The target is DNA-directed RNA polymerase subunit beta from Rhizobium.

Target sequence: MAIDALPASAQQIGLLVVIDTASVKAHYKPNSHFEHPQPINHESQFMICTGSRGQVTGQCSSDLSFHANVGDSVSFAGTSVYSNSEDAVILCGITHASGDQVFNRFHANYAARDRAAFPDPNSGNGLPALHKRLTFSTYDAGVRCSGTAKLYVRFALYKLAEDGQTQKLYGYFQWDPQITVS

Starting binder sequence: MTTAEKIIEAIKQGDMKEAGELVYNAPVDELLSIADQLREYGKEHAPGLSKEQKAAFFALALQAEILEYERRNQ

The two are predicted to dock like this:
């Protein structure tokens, strides 16, 4: 089997991670060491899969199963249960933890809209819009084979400060979701 | 019904596979509007939504934005 000789159009599978940041903060202390993220339990994370070639099990849970062919891509993205409007989450690393070598190495993919439109809070109706740079990122890898892997998924949690305006680093956290590809 | 309304109904019924398929298959010109509508609905109705439903609204809004960007830059 050659990775470059894949049949049919490749499919992009989305793995969307939503973090219950209030739960994380309630159970885990702040930290500032990127290289030593606090391991957390699996009770504060929800994953949603899109683009599976078949049935998905574990939707909205911390373990996920979906269907893909070798050569499909998997793209992780993350947010908070506030859609990053209060506490925010930024995924900052995905690596193999254990199990089958289902995925090629994950790499960050960053994008920006330099003049995304937002409502102007100082106007009567939001207009004319404010324009500012909006960024987002994914962590992407190719599917190498079917199987079951655990991945380390690392994220930064930014909490809304007391001024209601600033999102300040609360800490770096990591858990090891189980991902099954059939 | 609009695509966003179909996605909202699917999430409310717990049909996360259908909701995901609707986002995945949506026309590129609709994806940003879908993202906005899903976020607005999730925030407006937050007290009555389960954590799983809120997660689905915000996850699929994010996915719609990512798909729109990627499909326009292919």
């Amino acid at each position: 089997m050659a990775i470059d000789a894949l049949p049919a159009s490749a499919q992009q599978i989305g793995l969307l991670v939503v973090i219950d940041t209030a739960s994380v903060k309630a159970h885990y202390k702040p930290n500032s060491h990127f290289e030593h993220p606090q391991p957390i339990n699996h009770e504060s994370q929800f994953m949603i899969c899109t683009g599976s070639r078949g049935q998905v099990t574990g939707q909205c849970s911390s373990d996920l199963s979906f269907h893909a062919n070798v050569g499909d891509s998997v793209s992780f993205a993350g947010t908070s249960v506030y859609s990053n409007s209060e506490d925010a989450v930024i995924l900052c690393g995905i690596t193999h933890a254990s199990g089958d070598q289902v995925f090629n190495r994950f790499h960050a993919n960053y994008a920006a809209r330099d003049r995304a439109a937002f409502p102007d809070p100082n106007s009567g109706n939001g207009l004319p819009a404010l324009h500012k740079r909006l960024t987002f990122s994914t962590y992407d890898a190719g599917v190498r084979c079917s199987g079951t892997a655990k991945l380390y998924v690392r994220f930064a949690l930014y909490k809304l400060a007391e001024d209601g305006q600033t999102q300040k680093l609360y800490g770096y956290f990591q858990w090891d979701p189980q991902i099954t590809v059939s | 019904m609009t695509t966003a309304e179909k996605i909202i109904e699917a999430i409310k019924q717990g049909d996360m596979k259908e909701a995901g398929e609707l986002v995945y298959n949506a026309p590129v010109d609709e994806l940003l509007s879908i993202a906005d509508q899903l976020r607005e609905y999730g925030k407006e109705h937050a007290p009555g939504l389960s954590k799983e439903q809120k997660a689905a609204f915000f996850a699929l809004a994010l996915q719609a934005e990512i798909l729109e960007y990627e499909r326009r830059n292919q």

All structures and binding outcomes described here are computed predictions, not measurements.

Trial 1 makes the edits K43R, Q63E and E70R, and the variant is predicted to engage the target more strongly than the starting design. Binder E70 hydrogen bonds to target Q12 but lies near the like charge of target D140. Arginine turns that repulsion into a salt bridge, hydrogen bonds to target Q12, S75 and T138, and rests against target I3. Binder E63 keeps the glutamine's contacts with target L16 and T50, while binder R43 only grazes the surface. The charge reversal is the likeliest explanation, though it is not tested alone. All three edits carry forward, and this variant becomes the incumbent.

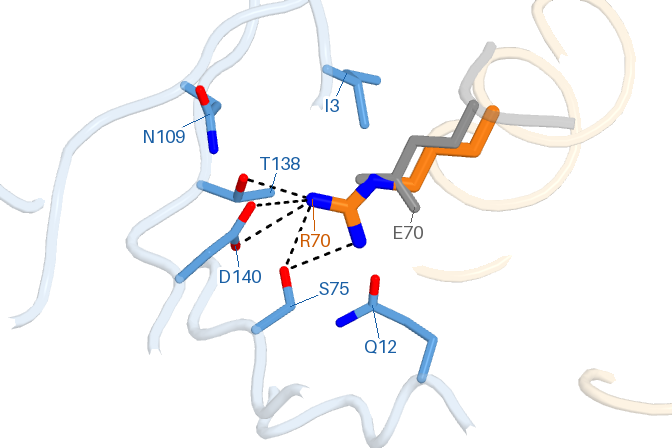
E70R, with the old side chain in gray, the new one in orange, and target residues including Q12, S75, T138 and D140 in blue. Only one of the repeated predictions is pictured each time, with dashes for its possible hydrogen bonds; only those that persist from model to model count as bonds in the text.

Trial 2 pairs F58A with E63H; in predicted standing, it roughly matches the incumbent. Alanine gives up the ring's packing against target V81, Y82 and S83 and touches target V18 instead. Histidine preserves the contact with target L16 and the hydrogen bond to target T50. Elsewhere, binder Y24 loses its contacts and binder M16 reaches target I48. Gains and losses may cancel, and neither edit is kept.

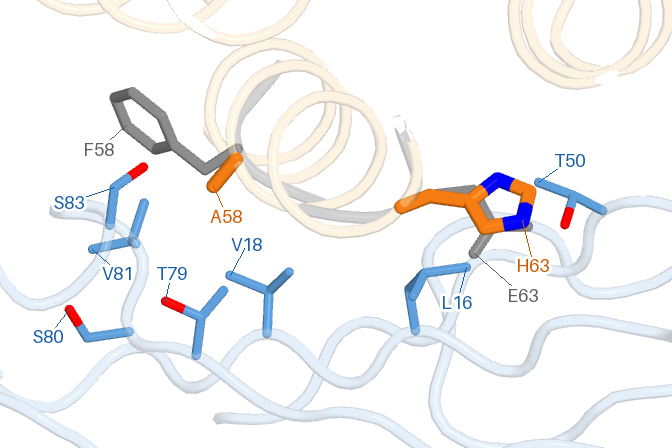
F58A and E63H, with target L16, V18, T50, V81 and S83.

With L32R in trial 3, the binder is expected to bind the target much as before. The leucine, on the binder's third helix, only brushes target R113, and arginine finds no lasting partner. The position seems too peripheral to matter much, and the incumbent stays.

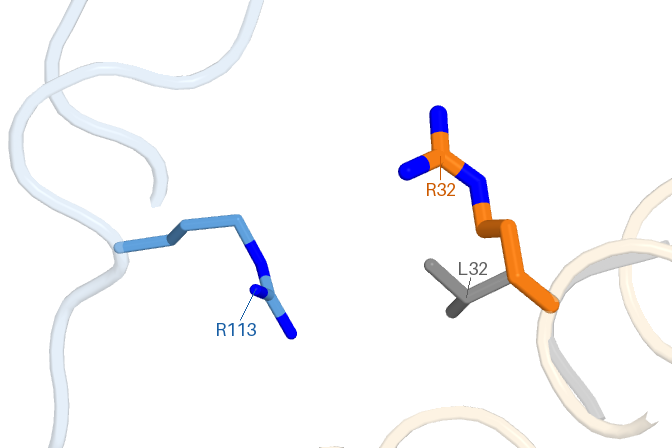
L32R, with target R113.

The K17N variant of trial 4 is predicted to engage the target more strongly than the incumbent does. On the binder's second helix, lysine merely skims the target loop running from G54 to Q59. Asparagine hydrogen bonds to target Q55 and Q59 and to the backbone of V56, and binder L60 gains contact with target I48. A short amide that both donates and accepts hydrogen bonds probably suits this loop better than a long, flexible cation. K17N carries forward.

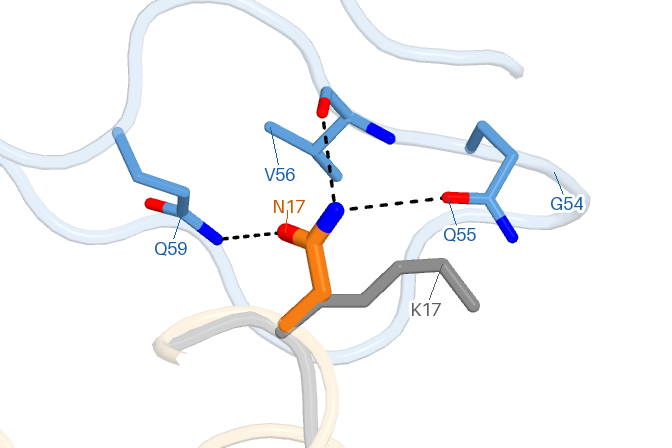
K17N, with target G54, Q55, V56 and Q59.

Trial 5 is the single edit Y24F, and its computed standing is about level with the incumbent's. Removing the hydroxyl costs a hydrogen bond to the backbone of target Q12. The ring remains against target G51 and exchanges target T50 for Q11. The hydrogen bond therefore looks dispensable, but the incumbent retains its tyrosine.

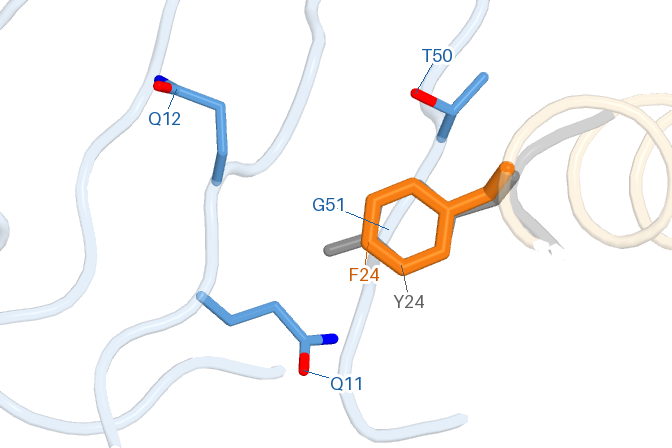
Y24F, with target Q11, Q12, T50 and G51.

Carrying L62G, E65S and R70L in trial 6, the binder is expected to bind far less readily. No reliable pose emerges, so only the old contacts offer clues. Binder L62 lies against target L16, A77, G78 and T79; glycine removes that side chain and tends to loosen helices. Leucine at binder position 70 cannot supply arginine's hydrogen bonds or its salt bridge to target D140. Binder E65 has only a glancing contact with target F136 to lose. The blame cannot be apportioned, and all three edits are dropped.

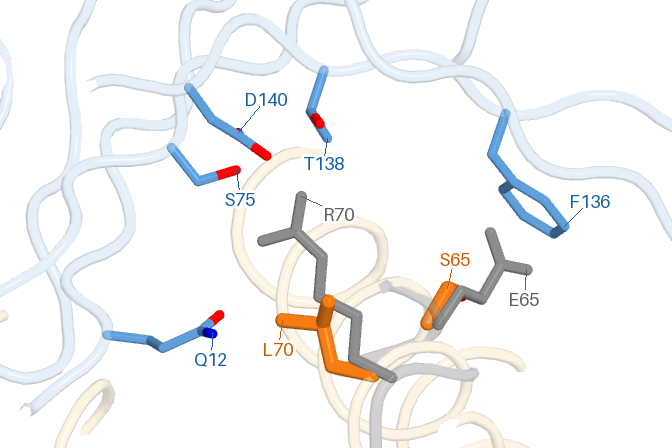
R70L and E65S laid onto the earlier design's pose, with target Q12, S75, F136, T138 and D140.

In trial 7, the variant with F58D and A59V is predicted to engage the target less strongly than the incumbent does. Aspartate gains hydrogen bonds to target Y82 and S83, and valine adds target V17 and V18 to alanine's partners, L16 and I48. However, binder L60 loses target I48, and binder L62 loses target L16. The branched valine may wedge the fourth helix away from the target's strands, or the carboxylate may be costly to strip of water. Neither edit is kept.

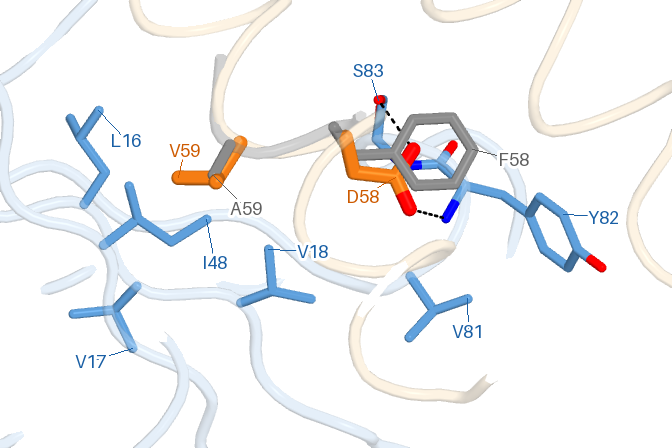
F58D and A59V, with target L16, V17, V18, I48, V81, Y82 and S83.

Trial 8 combines E65Y and E68Q; as modelled, it performs about as well as the incumbent. Where binder E65 hardly reaches the target, tyrosine lies against target F136 and R113 and hydrogen bonds to the latter. At binder position 68, the salt bridge to that same arginine becomes a hydrogen bond. Added packing may offset the lost charge pairing, and the incumbent stands.

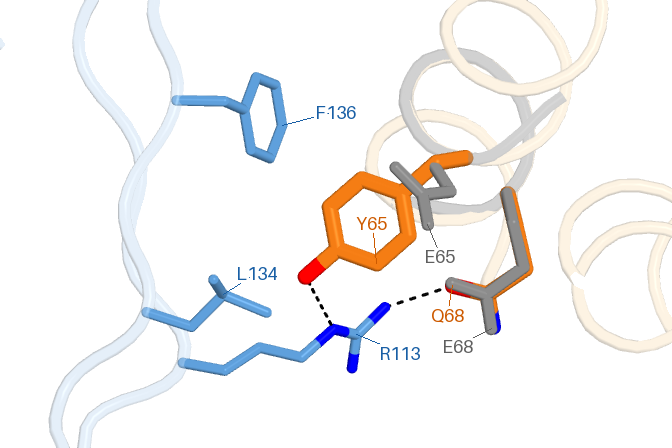
E65Y and E68Q, with target R113, L134 and F136.

With M16F in trial 9, the binder is predicted to bind about as readily as before. Methionine and phenylalanine both rest against target loop residues Q59 and C60. This patch apparently accepts either a flexible or an aromatic hydrophobic group, and methionine stays.

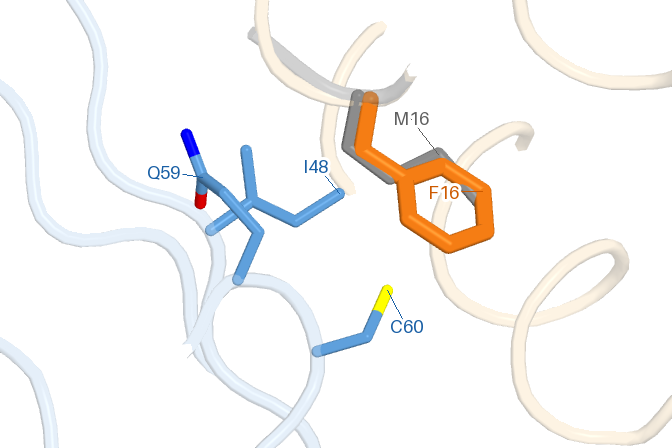
M16F, with target I48, Q59 and C60.

Trial 10 makes F58A and E65N, and the variant is predicted to engage the target more strongly than the incumbent does. Binder F58 lies against target V81 and S83, whereas alanine sits against target V18 and V81, and binder R39 now packs against target S83. Asparagine makes firmer contact with target F136 than glutamate does. Since F58A brings no net gain alongside E63H in trial 2, the benefit could come from E65N, from the pairing, or from an effect of alanine that was previously masked. Both edits carry forward.

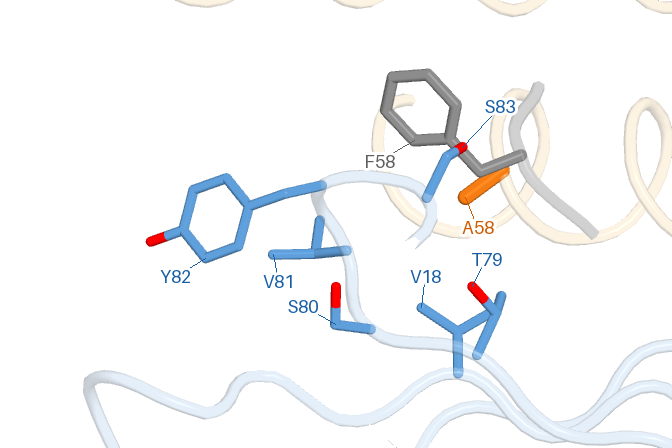
F58A, with target V18, V81, Y82 and S83.

Trial 11 pairs A58T with Y69I; its predicted standing is about equal to the incumbent's. Threonine keeps alanine's partners and adds a hydrogen bond to the backbone of target V81. Isoleucine holds the tyrosine's contacts with target A111 and F136 while trading target I3 for A112. Binder L62 and I66 also reach target F136. The contacts do not explain why these additions bring no gain, and neither edit is kept.

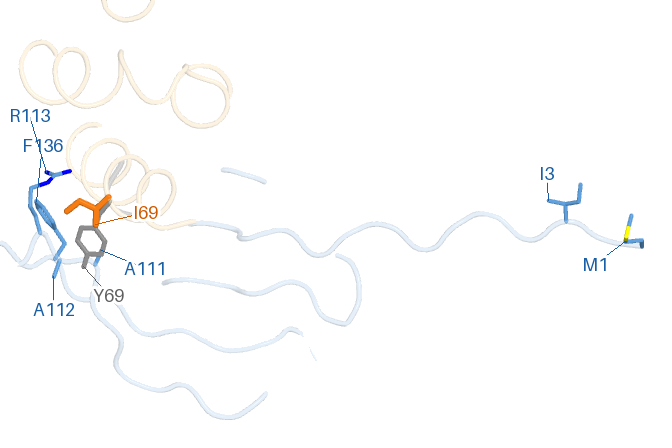
Y69I, with target I3, A111, A112 and F136.

Given Y24Q, A55F and E63V in trial 12, the binder is expected to bind far less readily, and it cannot be placed on the target with confidence. In the incumbent, binder A55 fits against target V18 and F46, where a phenyl ring may have no room. Valine cannot reproduce the hydrogen bond from binder E63 to target T50, and glutamine removes the ring that lies over target T50 and G51. Any of these could contribute, and the incumbent is unchanged.

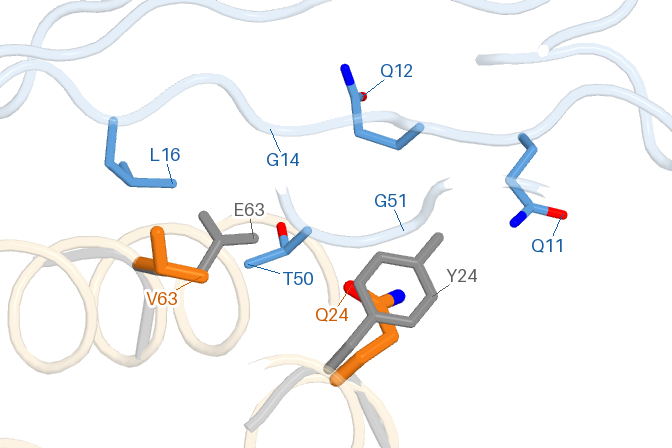
Y24Q and E63V laid onto the earlier design's pose, with target Q12, L16, T50 and G51.

The variant of trial 13, with Y24T, E52K and L62F, is predicted to engage the target less strongly than the incumbent does. Threonine loses the hydrogen bond to target Q12 and scarcely reaches target T50 and G51. Lysine keeps glutamate's contacts with target F46 and C60. Phenylalanine still covers target A77 to T79 but exchanges target L16 for F136. Lost packing at binder position 24 or 62 is a plausible cause, although the charge reversal cannot be excluded. The edits are dropped.

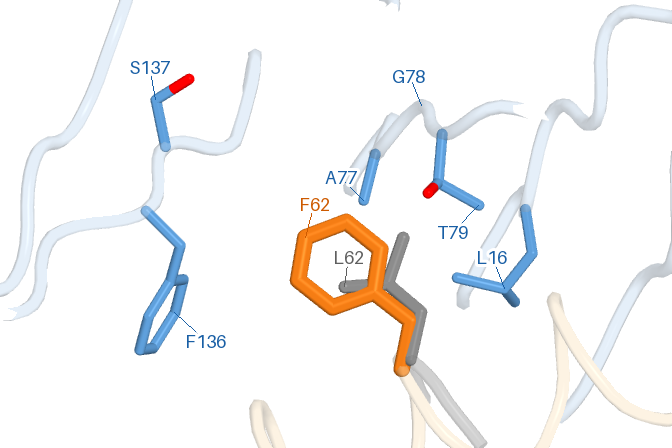
L62F, with target L16, A77, G78, T79 and F136.

Trial 14 is A59M alone; in predicted standing, it falls far below the incumbent. Alanine nestles against target L16 and I48, while methionine leaves L16 and meets target V18, F46, M47 and I48. Along the same helix, binder K51, E52 and A58 lose their contacts with target F46, C60 and V18, respectively. The longer side chain probably displaces a closely seated helix, a reading that also fits the valine of trial 7. Alanine stays.

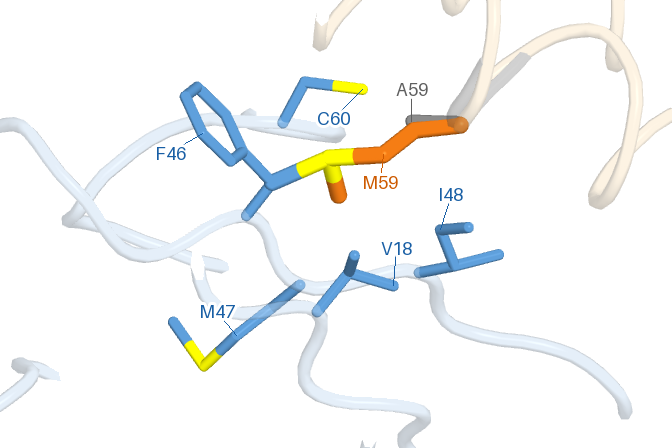
A59M, with the old binder laid onto the new pose beside target V18, F46, M47, I48 and C60.

With M16E, N17D and E68P in trial 15, the binder is expected to bind far less readily, and no dependable model of the complex results. Glutamate puts a charge where binder M16 lies against target I48, Q59 and C60. Aspartate lacks the amide donor of binder N17, which hydrogen bonds to target V56 and Q59. Proline forfeits the salt bridge to target R113 and may distort the fourth helix. These effects cannot be separated, and none of the edits is kept.

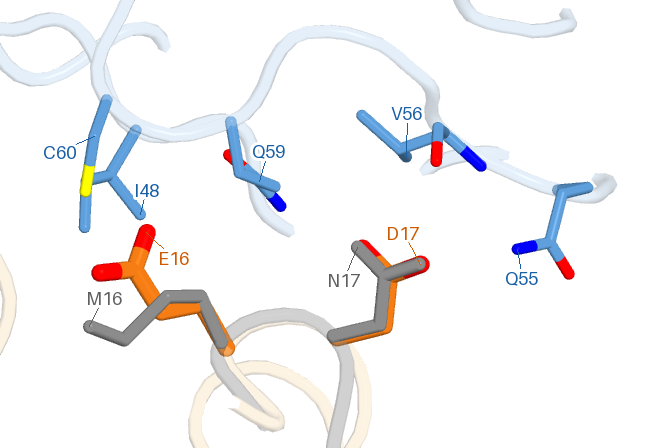
M16E and N17D laid onto the earlier design's pose, with target I48, Q55, V56, Q59 and C60.

In trial 16, the variant with L32F and A56L is predicted to engage the target about as strongly as the incumbent does. Phenylalanine, like the leucine it replaces, only brushes target R113. Binder A56 hardly meets target I48, whereas leucine packs against both I48 and target C60. There seems to be room for bulk here but little reward for it, and the incumbent stays.

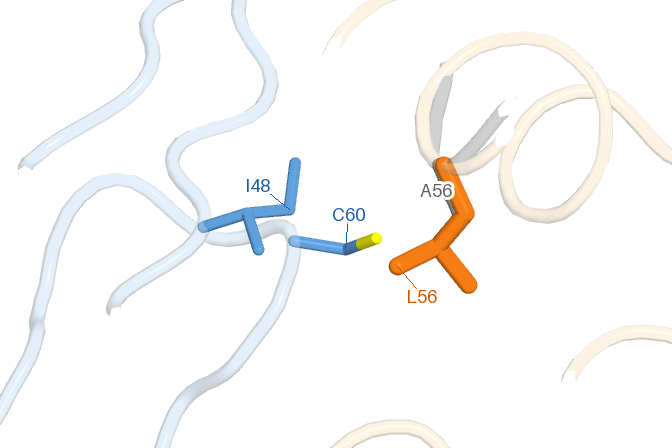
A56L, with target I48 and C60.

The best design overall is that of trial 10. It carries K17N, K43R, F58A, Q63E, E65N and E70R, ranks far above the start in predicted binding, and has a confidently modelled interface.

Final binder sequence: MTTAEKIIEAIKQGDMNEAGELVYNAPVDELLSIADQLREYGREHAPGLSKEQKAAFAALALEANILEYRRRNQ

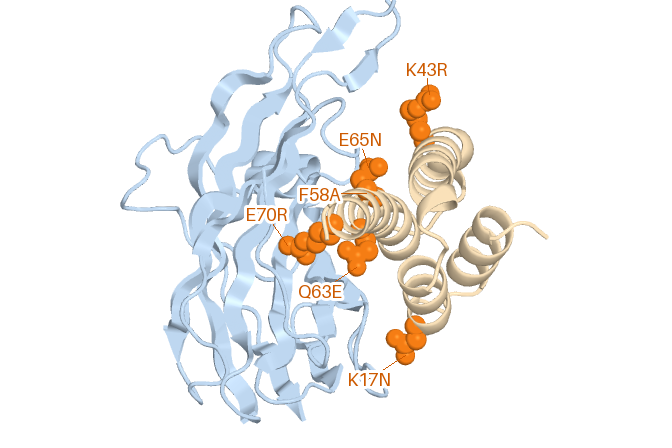
The whole final complex, with the target in pale blue, the binder in pale orange, and the side chains that differ from the start as orange spheres.

The predictions favor a binder whose fourth helix lies close against the target's strands. Alanines at binder positions 55 and 59 fit the hydrophobic surface of target L16, V18, F46 and I48, with the clearest case for smallness at 59. Binder L62 spans target L16 and A77 to T79, and binder position 63 appears suited to a polar side chain that hydrogen bonds to target T50. Binder A58 and N65 are favored as a pair.

Around this core, the predictions favor complementary polar groups: arginine at binder position 70 facing target D140, and asparagine at binder position 17 facing the target loop at V56 and Q59. Binder E68 pairs with target R113, although glutamine serves when accompanied by E65Y. Binder position 16 accepts methionine or phenylalanine, and position 24 tyrosine or phenylalanine.

The clearest thing to avoid is bulk at binder position 59. Combined edits also argue, less directly, against bulk at 55, replacing the leucine at 62 or arginine at 70, removing the ring at 24, acids at 16 and 17, and glycine or proline within the fourth helix. In these predictions, a close fit along the whole helix appears to matter more than extra contacts at any one side chain.